Interviewer: The starting design is a 77-residue minibinder with this sequence: QREDDERFARLFVRFFANNGSLGAFNFMANPDLLWAIFAGYSPDLLRVLLPRVEERARQGDPAAAVFEEVIRRRLAQ

Its target is pyridoxine/pyridoxamine 5'-phosphate oxidase from Janthinobacterium sp.: MSIADIRTDYTQAKLSELDTDPDPVAQFAKWFGEALRAEVPEPNAMSVSTVAANGRPSSRILLIKDFDQRGFTWFTNYESRKGQELAQNPHAALLFHWIPLEREVRIEGRVERVSSAESEQYFQSRPVKSRLSALASSQSHPVADRTALEAQYAKVEAQYGEHPPRPEHWGGYRLKPDYIEFWQGRASRLHDRIVYSLDKEGKWQRHRLQP

In silico complex, binder last:
Amino acid sequence: MSIADIRTDYTQAKLSELDTDPDPVAQFAKWFGEALRAEVPEPNAMSVSTVAANGRPSSRILLIKDFDQRGFTWFTNYESRKGQELAQNPHAALLFHWIPLEREVRIEGRVERVSSAESEQYFQSRPVKSRLSALASSQSHPVADRTALEAQYAKVEAQYGEHPPRPEHWGGYRLKPDYIEFWQGRASRLHDRIVYSLDKEGKWQRHRLQP
Amino acid sequence: QREDDERFARLFVRFFANNGSLGAFNFMANPDLLWAIFAGYSPDLLRVLLPRVEERARQGDPAAAVFEEVIRRRLAQ
Repeated sequence: MSIADIRTDYTQAKLSELDTDPDPVAQFAKWFGEALRAEVPEPNAMSVSTVAANGRPSSRILLIKDFDQRGFTWFTNYESRKGQELAQNPHAALLFHWIPLEREVRIEGRVERVSSAESEQYFQSRPVKSRLSALASSQSHPVADRTALEAQYAKVEAQYGEHPPRPEHWGGYRLKPDYIEFWQGRASRLHDRIVYSLDKEGKWQRHRLQP
Repeated sequence: QREDDERFARLFVRFFANNGSLGAFNFMANPDLLWAIFAGYSPDLLRVLLPRVEERARQGDPAAAVFEEVIRRRLAQ
């Protein structure tokens, strides 16, 4: 079976309230597994949207690093624009766009920092080159050009070798979801939308939305 | 078809290896989420995946041990 056939099979699959998992995190895991199987490029890539105190949105692509019943976790510079916005307004939206499957997952919720210990554990788990890059770069700060960034990397590598420390303002965010939408495109343009909303008792309610 | 499954199995293991060590994907230690990830994978595909996951586990990757356990549970159905 070719990749094109696998992608076609998943795209033609029905998205039904009766067939989705009552736990939206388990449903996300199922779709993540299908994105892997269909060889979607960077299936862990997501757009993260944040909002400034004045209501102005901004967004950027990040790689999800973890998800479970606690929420969706990524790591970044806390002093970046997104970090500054989250400090003023803790709400964010995540968007996974799996184009070859005509799928989106839309996640909304409140963001909190993970513990320093959790951030340290994750940082030390990364390849040395990734740790060096994190130390060398300053997200949302101007840099003269790519040559200057490469020079900073070389400087950090020369100074720290295989043991770069975690930058002080580098760490994890976890979005605790209260809204998750699974979107499946259709040739008819009557696409499927199954939404999970967290009620006041902490239970997920599942319903279909109009296209 | 077996060659397509073998190619996928190599890419699958490489995806998780390239995204860091065991701590890079905490869901790799969560059997229930791995169960859901594999929900649409055929038994034939899982049989091709299993040896590669076993090799990673022998190399000391404890997340691969959880993958191995979940794959074996799926195949035992």

How does the binder sit?

Designer: Its first helix lays Phe8, Phe15 and Phe16 around target Leu36, while its Asp5 and Arg7 form salt bridges with target Arg37 and Glu39. The following loop hydrogen-bonds to target Asp66, and the second helix rests along the target helix bearing Ala29. All structures and outcomes here are computed, with no measured affinities behind them.

Interviewer: What does the mutation I37M do?

Designer: Binder Ile37, in the second helix, lies against target Ala29 and Gly33. The variant is a better predicted binder and becomes the template, the design on which new mutations are made. Methionine keeps both contacts, and binder Leu33 gains target Ala26. A flexible, unbranched chain may settle more easily over these small residues.

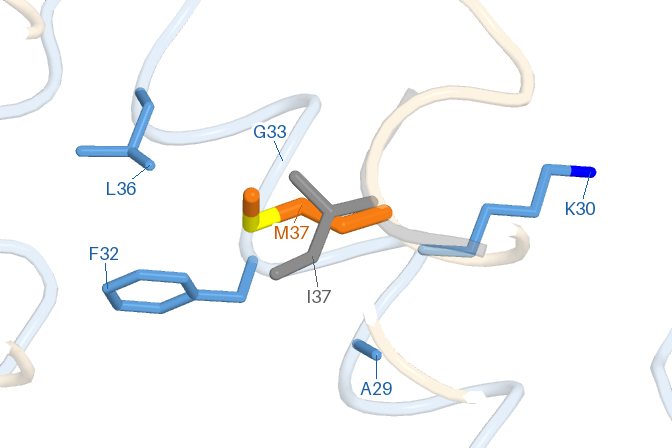
I37M is shown with the old side chain in gray, the new in orange, and target residues including Ala29 and Gly33 in blue. Each close-up shows one of several predicted models, with close polar atoms joined by dashes; the text goes by what most predictions agree on, which may be fewer bonds.

Interviewer: And G20E/A36Y?

Designer: Binder Gly20, in the loop, has no consistent partner, while Ala36, in the second helix, touches target Ala26. This is a slightly poorer predicted binder, so the template stays. Glu20 forms salt bridges with target Lys65 and Arg126, and Tyr36 adds target Asp21, but binder Leu33 and Met37 lose target Ala26 and Ala29, respectively. Tyrosine may crowd the helices, though neither mutation is tested alone.

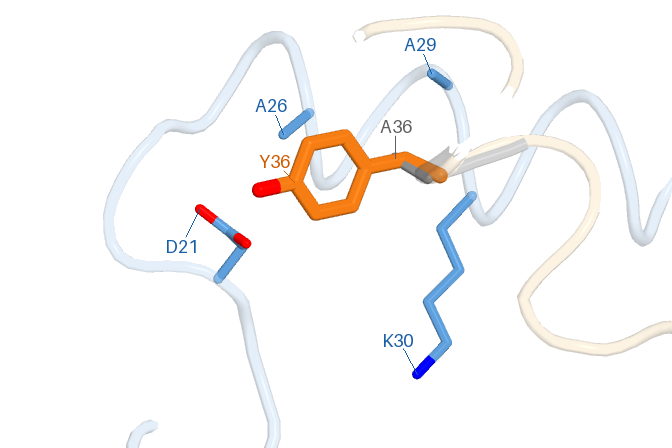
A36Y is shown with target Asp21, Ala26 and Ala29.

Interviewer: What about Y41L?

Designer: Binder Tyr41, just past the second helix, rests on target Gly33 and Arg37 and hydrogen-bonds to the Gly33 backbone. Leucine gives a far poorer predicted binder, which cannot be placed reliably on the target. Losing both the broad ring and its hydroxyl probably removes an anchor.

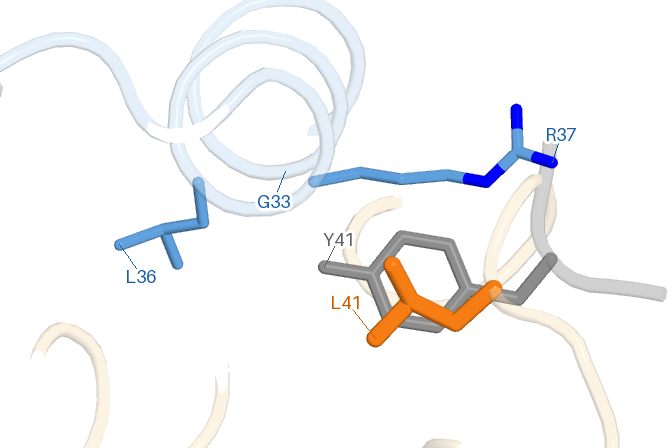
Y41L is shown with target Gly33, Leu36 and Arg37.

Interviewer: How does D4E/N19P fare?

Designer: In the template, first-helix Asp4 grazes target Met1 and Ser2, and loop residue Asn19 grazes target Tyr122. Predicted binding is about the same, and neither mutation is kept. Glu4 sits near the like charge of target Glu39, while Pro19 only skims the target around Arg126, so neither seems to add a useful contact.

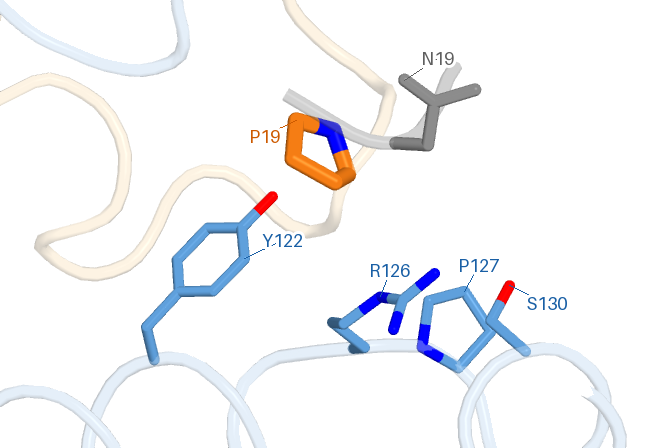
N19P is shown with target Tyr122, Arg126 and Pro127.

Interviewer: And N19P/A24S?

Designer: Like Asn19, Ala24 in the binder's loop makes only light contact, with target Lys65, Asp66 and Tyr122. The result is a comparable predicted binder, leaving the template unchanged. Pro19 meets target Pro127 and binder Phe25 gains target Phe32 and Ile64, while Ser24 stays peripheral. Binder Asn26 and Phe27 lose hydrogen bonds to target Asp66, so gains and losses may cancel.

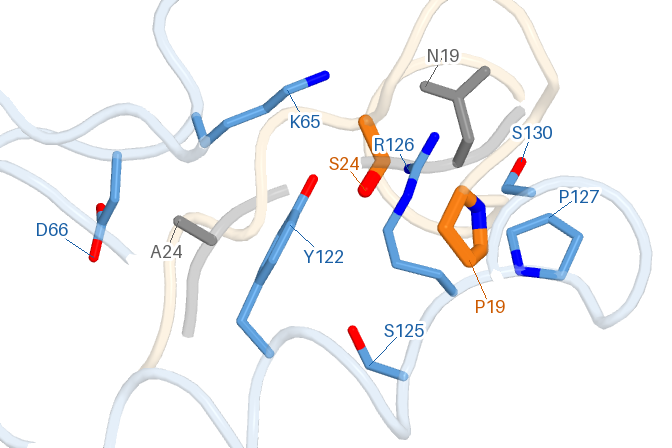
N19P/A24S is shown with target Lys65, Asp66, Tyr122 and Pro127.

Interviewer: What happens with D4E/N26S?

Designer: Binder Asp4 brushes the target's N-terminus, and loop residue Asn26 touches and hydrogen-bonds to target Asp66. The pair makes a better predicted binder and joins I37M in the template. Glu4 hydrogen-bonds to the backbone of target Ile3, and Ser26 to target Asp66, Asp68 and Arg70. A short hydroxyl side chain plausibly fits this charged patch well, but the trial does not separate the two mutations.

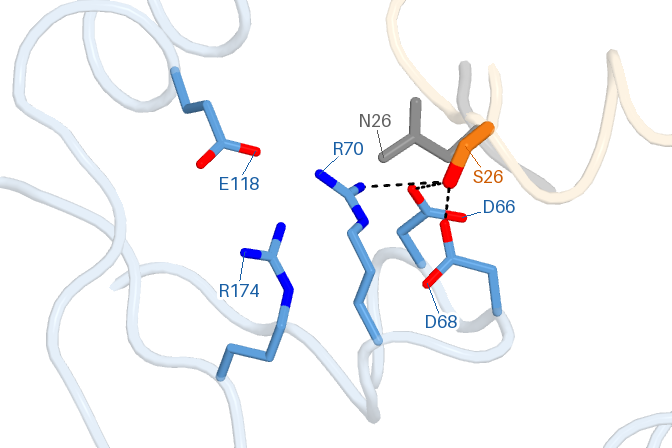
N26S is shown with target Asp66, Asp68 and Arg70.

Interviewer: What about G20D?

Designer: Gly20 in the binder's loop still lacks a regular partner. With aspartate, the design is a better predicted binder, and the template takes it up. Asp20 only brushes target Lys65, Tyr122, Ser125 and Arg126, so direct contacts do not explain the gain. Attraction to the nearby positive charges is one possibility.

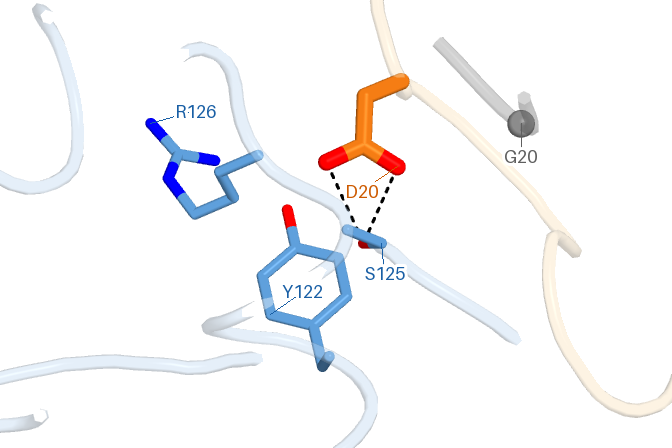
G20D is shown with target Tyr122, Ser125 and Arg126, the old binder overlaid on the new pose.

Interviewer: And F25M/R52H?

Designer: Binder Phe25, in the loop, leans on target Tyr122, while third-helix Arg52 makes no lasting contact. This is about as good a predicted binder, and the template stands. Met25 touches target Lys65, Asp66, Phe75 and Tyr122, and His52 remains unengaged. Touching more residues evidently need not improve a design.

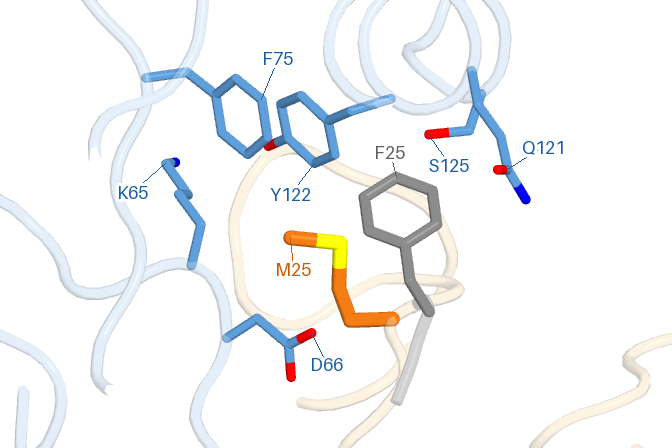
F25M is shown with target Lys65, Asp66, Phe75 and Tyr122.

Interviewer: How about Q1S/F25M?

Designer: Along with Phe25, this replaces the binder's terminal Gln1, which hydrogen-bonds to the backbone of target Met1. It is a poorer predicted binder. Ser1 loses that bond, Met25 now lies among target Phe32, Ile64 and Phe67, and binder Ser26 loses its bonds to target Asp66. The rearranged loop may be costly, though the responsible mutation is uncertain.

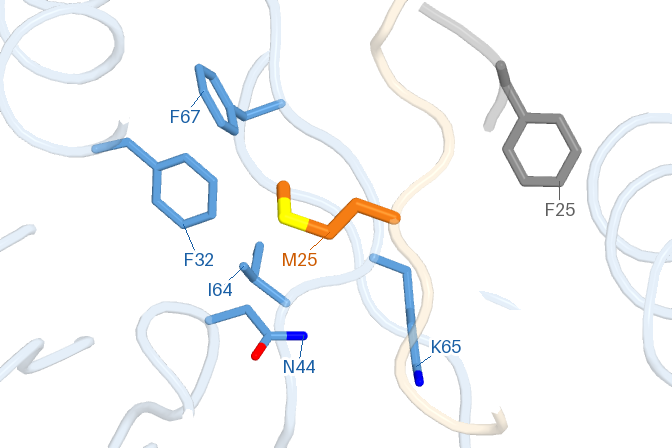
F25M is shown with target Phe32, Ile64 and Phe67, the old binder overlaid on the new pose.

Interviewer: What does F12V do?

Designer: Binder Phe12, in the first helix, only just reaches target Leu36. Valine yields a far poorer predicted binder. It finds no stable partner, and binder Phe15 loses target Phe32, Leu36 and Pro43. The Phe12 ring probably holds Phe15 in position, showing how a residue can matter with little contact of its own.

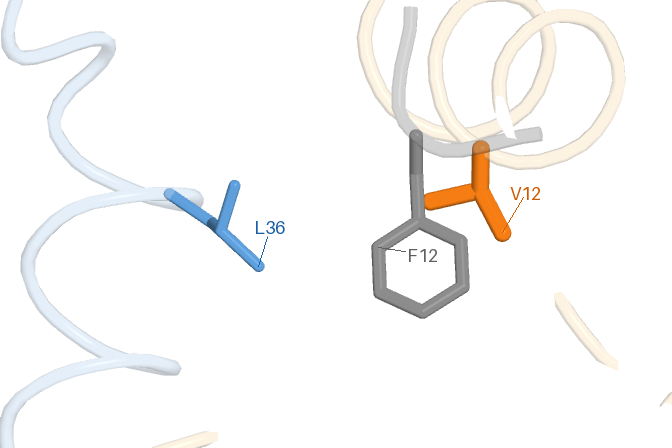
F12V is shown with target Leu36.

Interviewer: And M37R?

Designer: Met37, in the binder's second helix, covers target Ala29 and Gly33. The arginine variant is a far poorer predicted binder, with no dependable placement. This patch suits methionine and accepts isoleucine, but likely offers nothing to compensate for burying a charge.

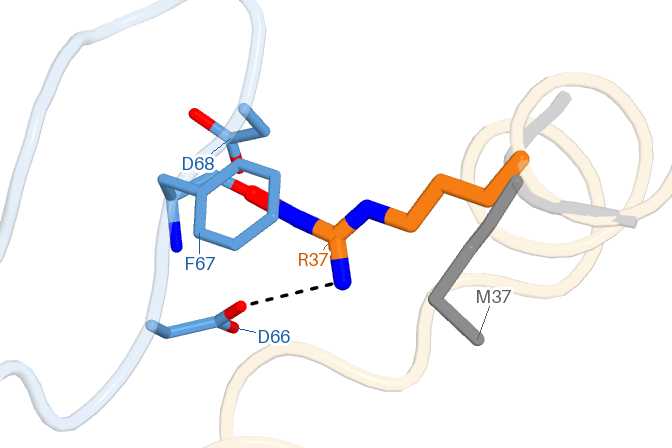
M37R is shown with target Asp66, Phe67 and Asp68, the old binder overlaid on the new pose.

Interviewer: What comes of F15W/S26Y?

Designer: Binder Phe15 nestles against target Phe32, Leu36, Pro43 and Asn44, and Ser26 bonds to target Asp66 and Asp68. Together the mutations give a poorer predicted binder. Trp15 retains only Leu36 and Pro43, while Tyr26 moves to target Tyr122, Ser125 and Arg126. Either may be too bulky for its original site.

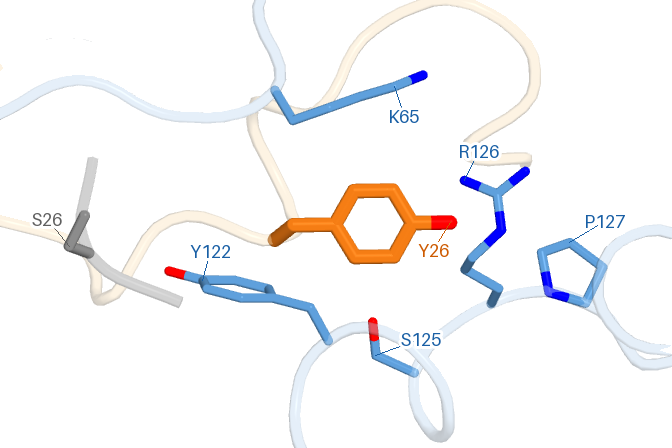
S26Y is shown with target Tyr122, Ser125 and Arg126, the old binder overlaid on the new pose.

Interviewer: And F15E alone?

Designer: The template still has Phe15 on that largely nonpolar patch, and glutamate makes it a poorer predicted binder. Glu15 holds no contact, and the binder shifts. A carboxylate presumably prefers water to this surface.

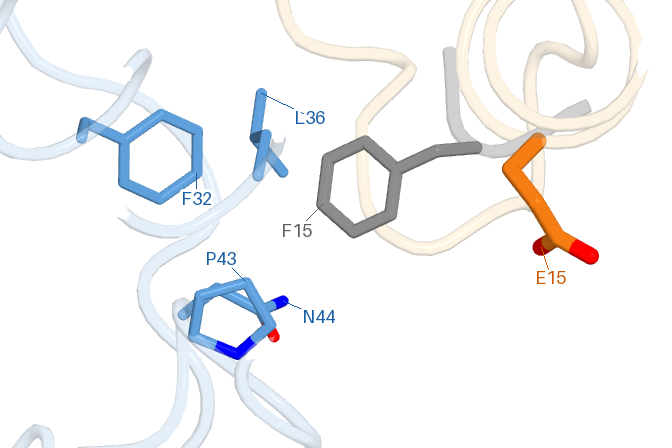
F15E is shown with target Phe32, Leu36, Pro43 and Asn44.

Interviewer: What about F15L?

Designer: This swaps the ring on the same patch for a smaller hydrophobic group. It too is a poorer predicted binder. Leu15 merely grazes target Leu36, the pose moves, and binder Ser26 loses its bonds to target Asp66. Hydrophobicity alone appears insufficient without the ring's shape.

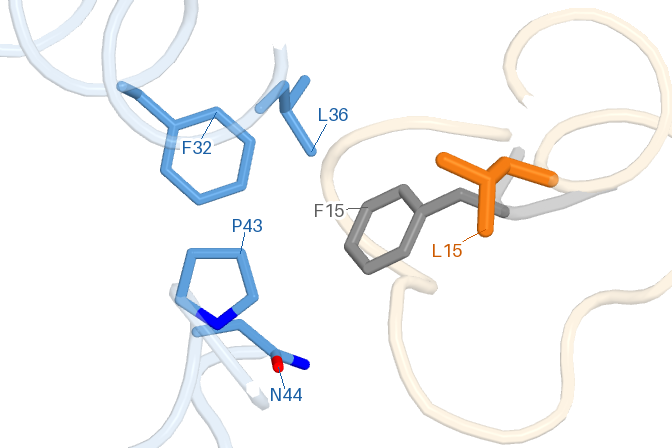
F15L is shown with target Phe32, Leu36, Pro43 and Asn44.

Interviewer: How does F27M fare?

Designer: Binder Phe27, in the loop, lies against target Phe67 and makes a backbone hydrogen bond to target Asp66. A slightly poorer predicted binder results. Met27 touches Asp66 instead of Phe67, and both it and binder Ser26 lose their bonds to Asp66. The aromatic contact may help align the loop.

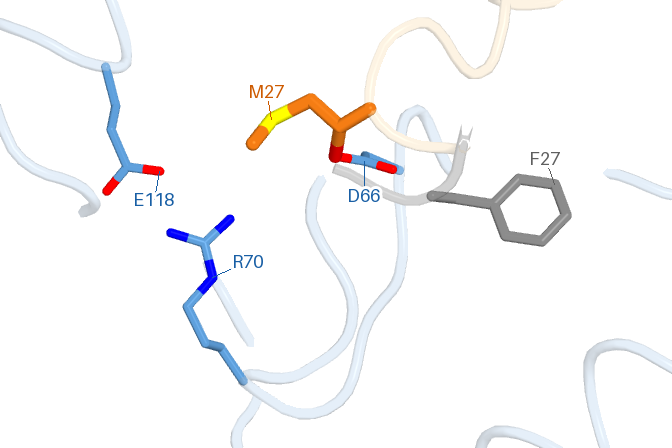
F27M is shown with target Asp66, Arg70 and Glu118, the old binder overlaid on the new pose.

Interviewer: And R7F/F15V?

Designer: In the binder's first helix, Arg7 pairs with target Glu39, and Phe15 fills the patch by target Phe32. This is a far poorer predicted binder. Phe7 cannot form the salt bridge, Val15 scarcely reaches target Leu36, and the binder shifts. Both losses may contribute, in unknown shares.

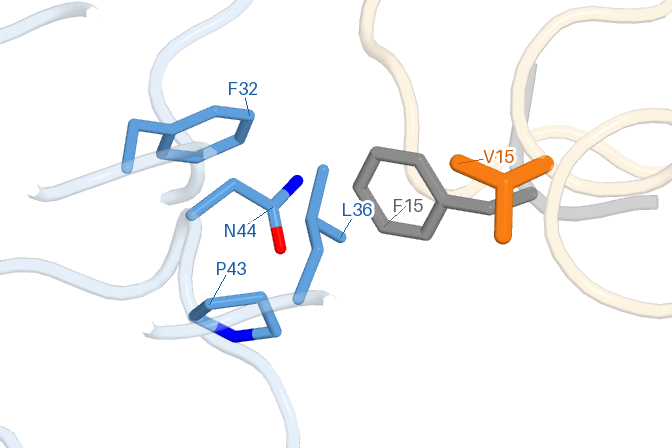
F15V is shown with target Phe32, Leu36, Pro43 and Asn44.

Interviewer: Which design comes out best?

Designer: The template carrying D4E/G20D/N26S/I37M is a far better predicted binder than the start, with a confidently modelled interface. Its sequence is: QREEDERFARLFVRFFANNDSLGAFSFMANPDLLWAMFAGYSPDLLRVLLPRVEERARQGDPAAAVFEEVIRRRLAQ

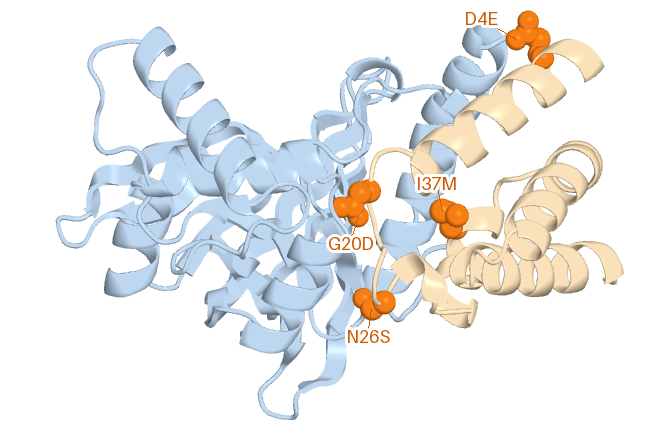
The whole final complex is shown with the target in pale blue, the binder in pale orange and the changed side chains as orange spheres.

Interviewer: What does this target want from a binder?

Designer: The predictions favor phenylalanine at binder position 15 against target Phe32 and Leu36, apparently braced by binder Phe12. They also favor a flexible, nonpolar methionine at 37 over target Ala29 and Gly33, and tyrosine at 41 bonding to the target backbone. In the loop, they prefer aspartate at 20 near the target's positive charges and, more mildly, phenylalanine at 27 against target Phe67. A small, polar serine at 26 beside target Asp66 and Asp68 is favored together with glutamate at 4.

They argue against putting charge at 15 or 37, shrinking the aromatic side chains at 12, 15 or 41, and trading the loop's hydrogen bonds to target Asp66 for scattered contacts elsewhere.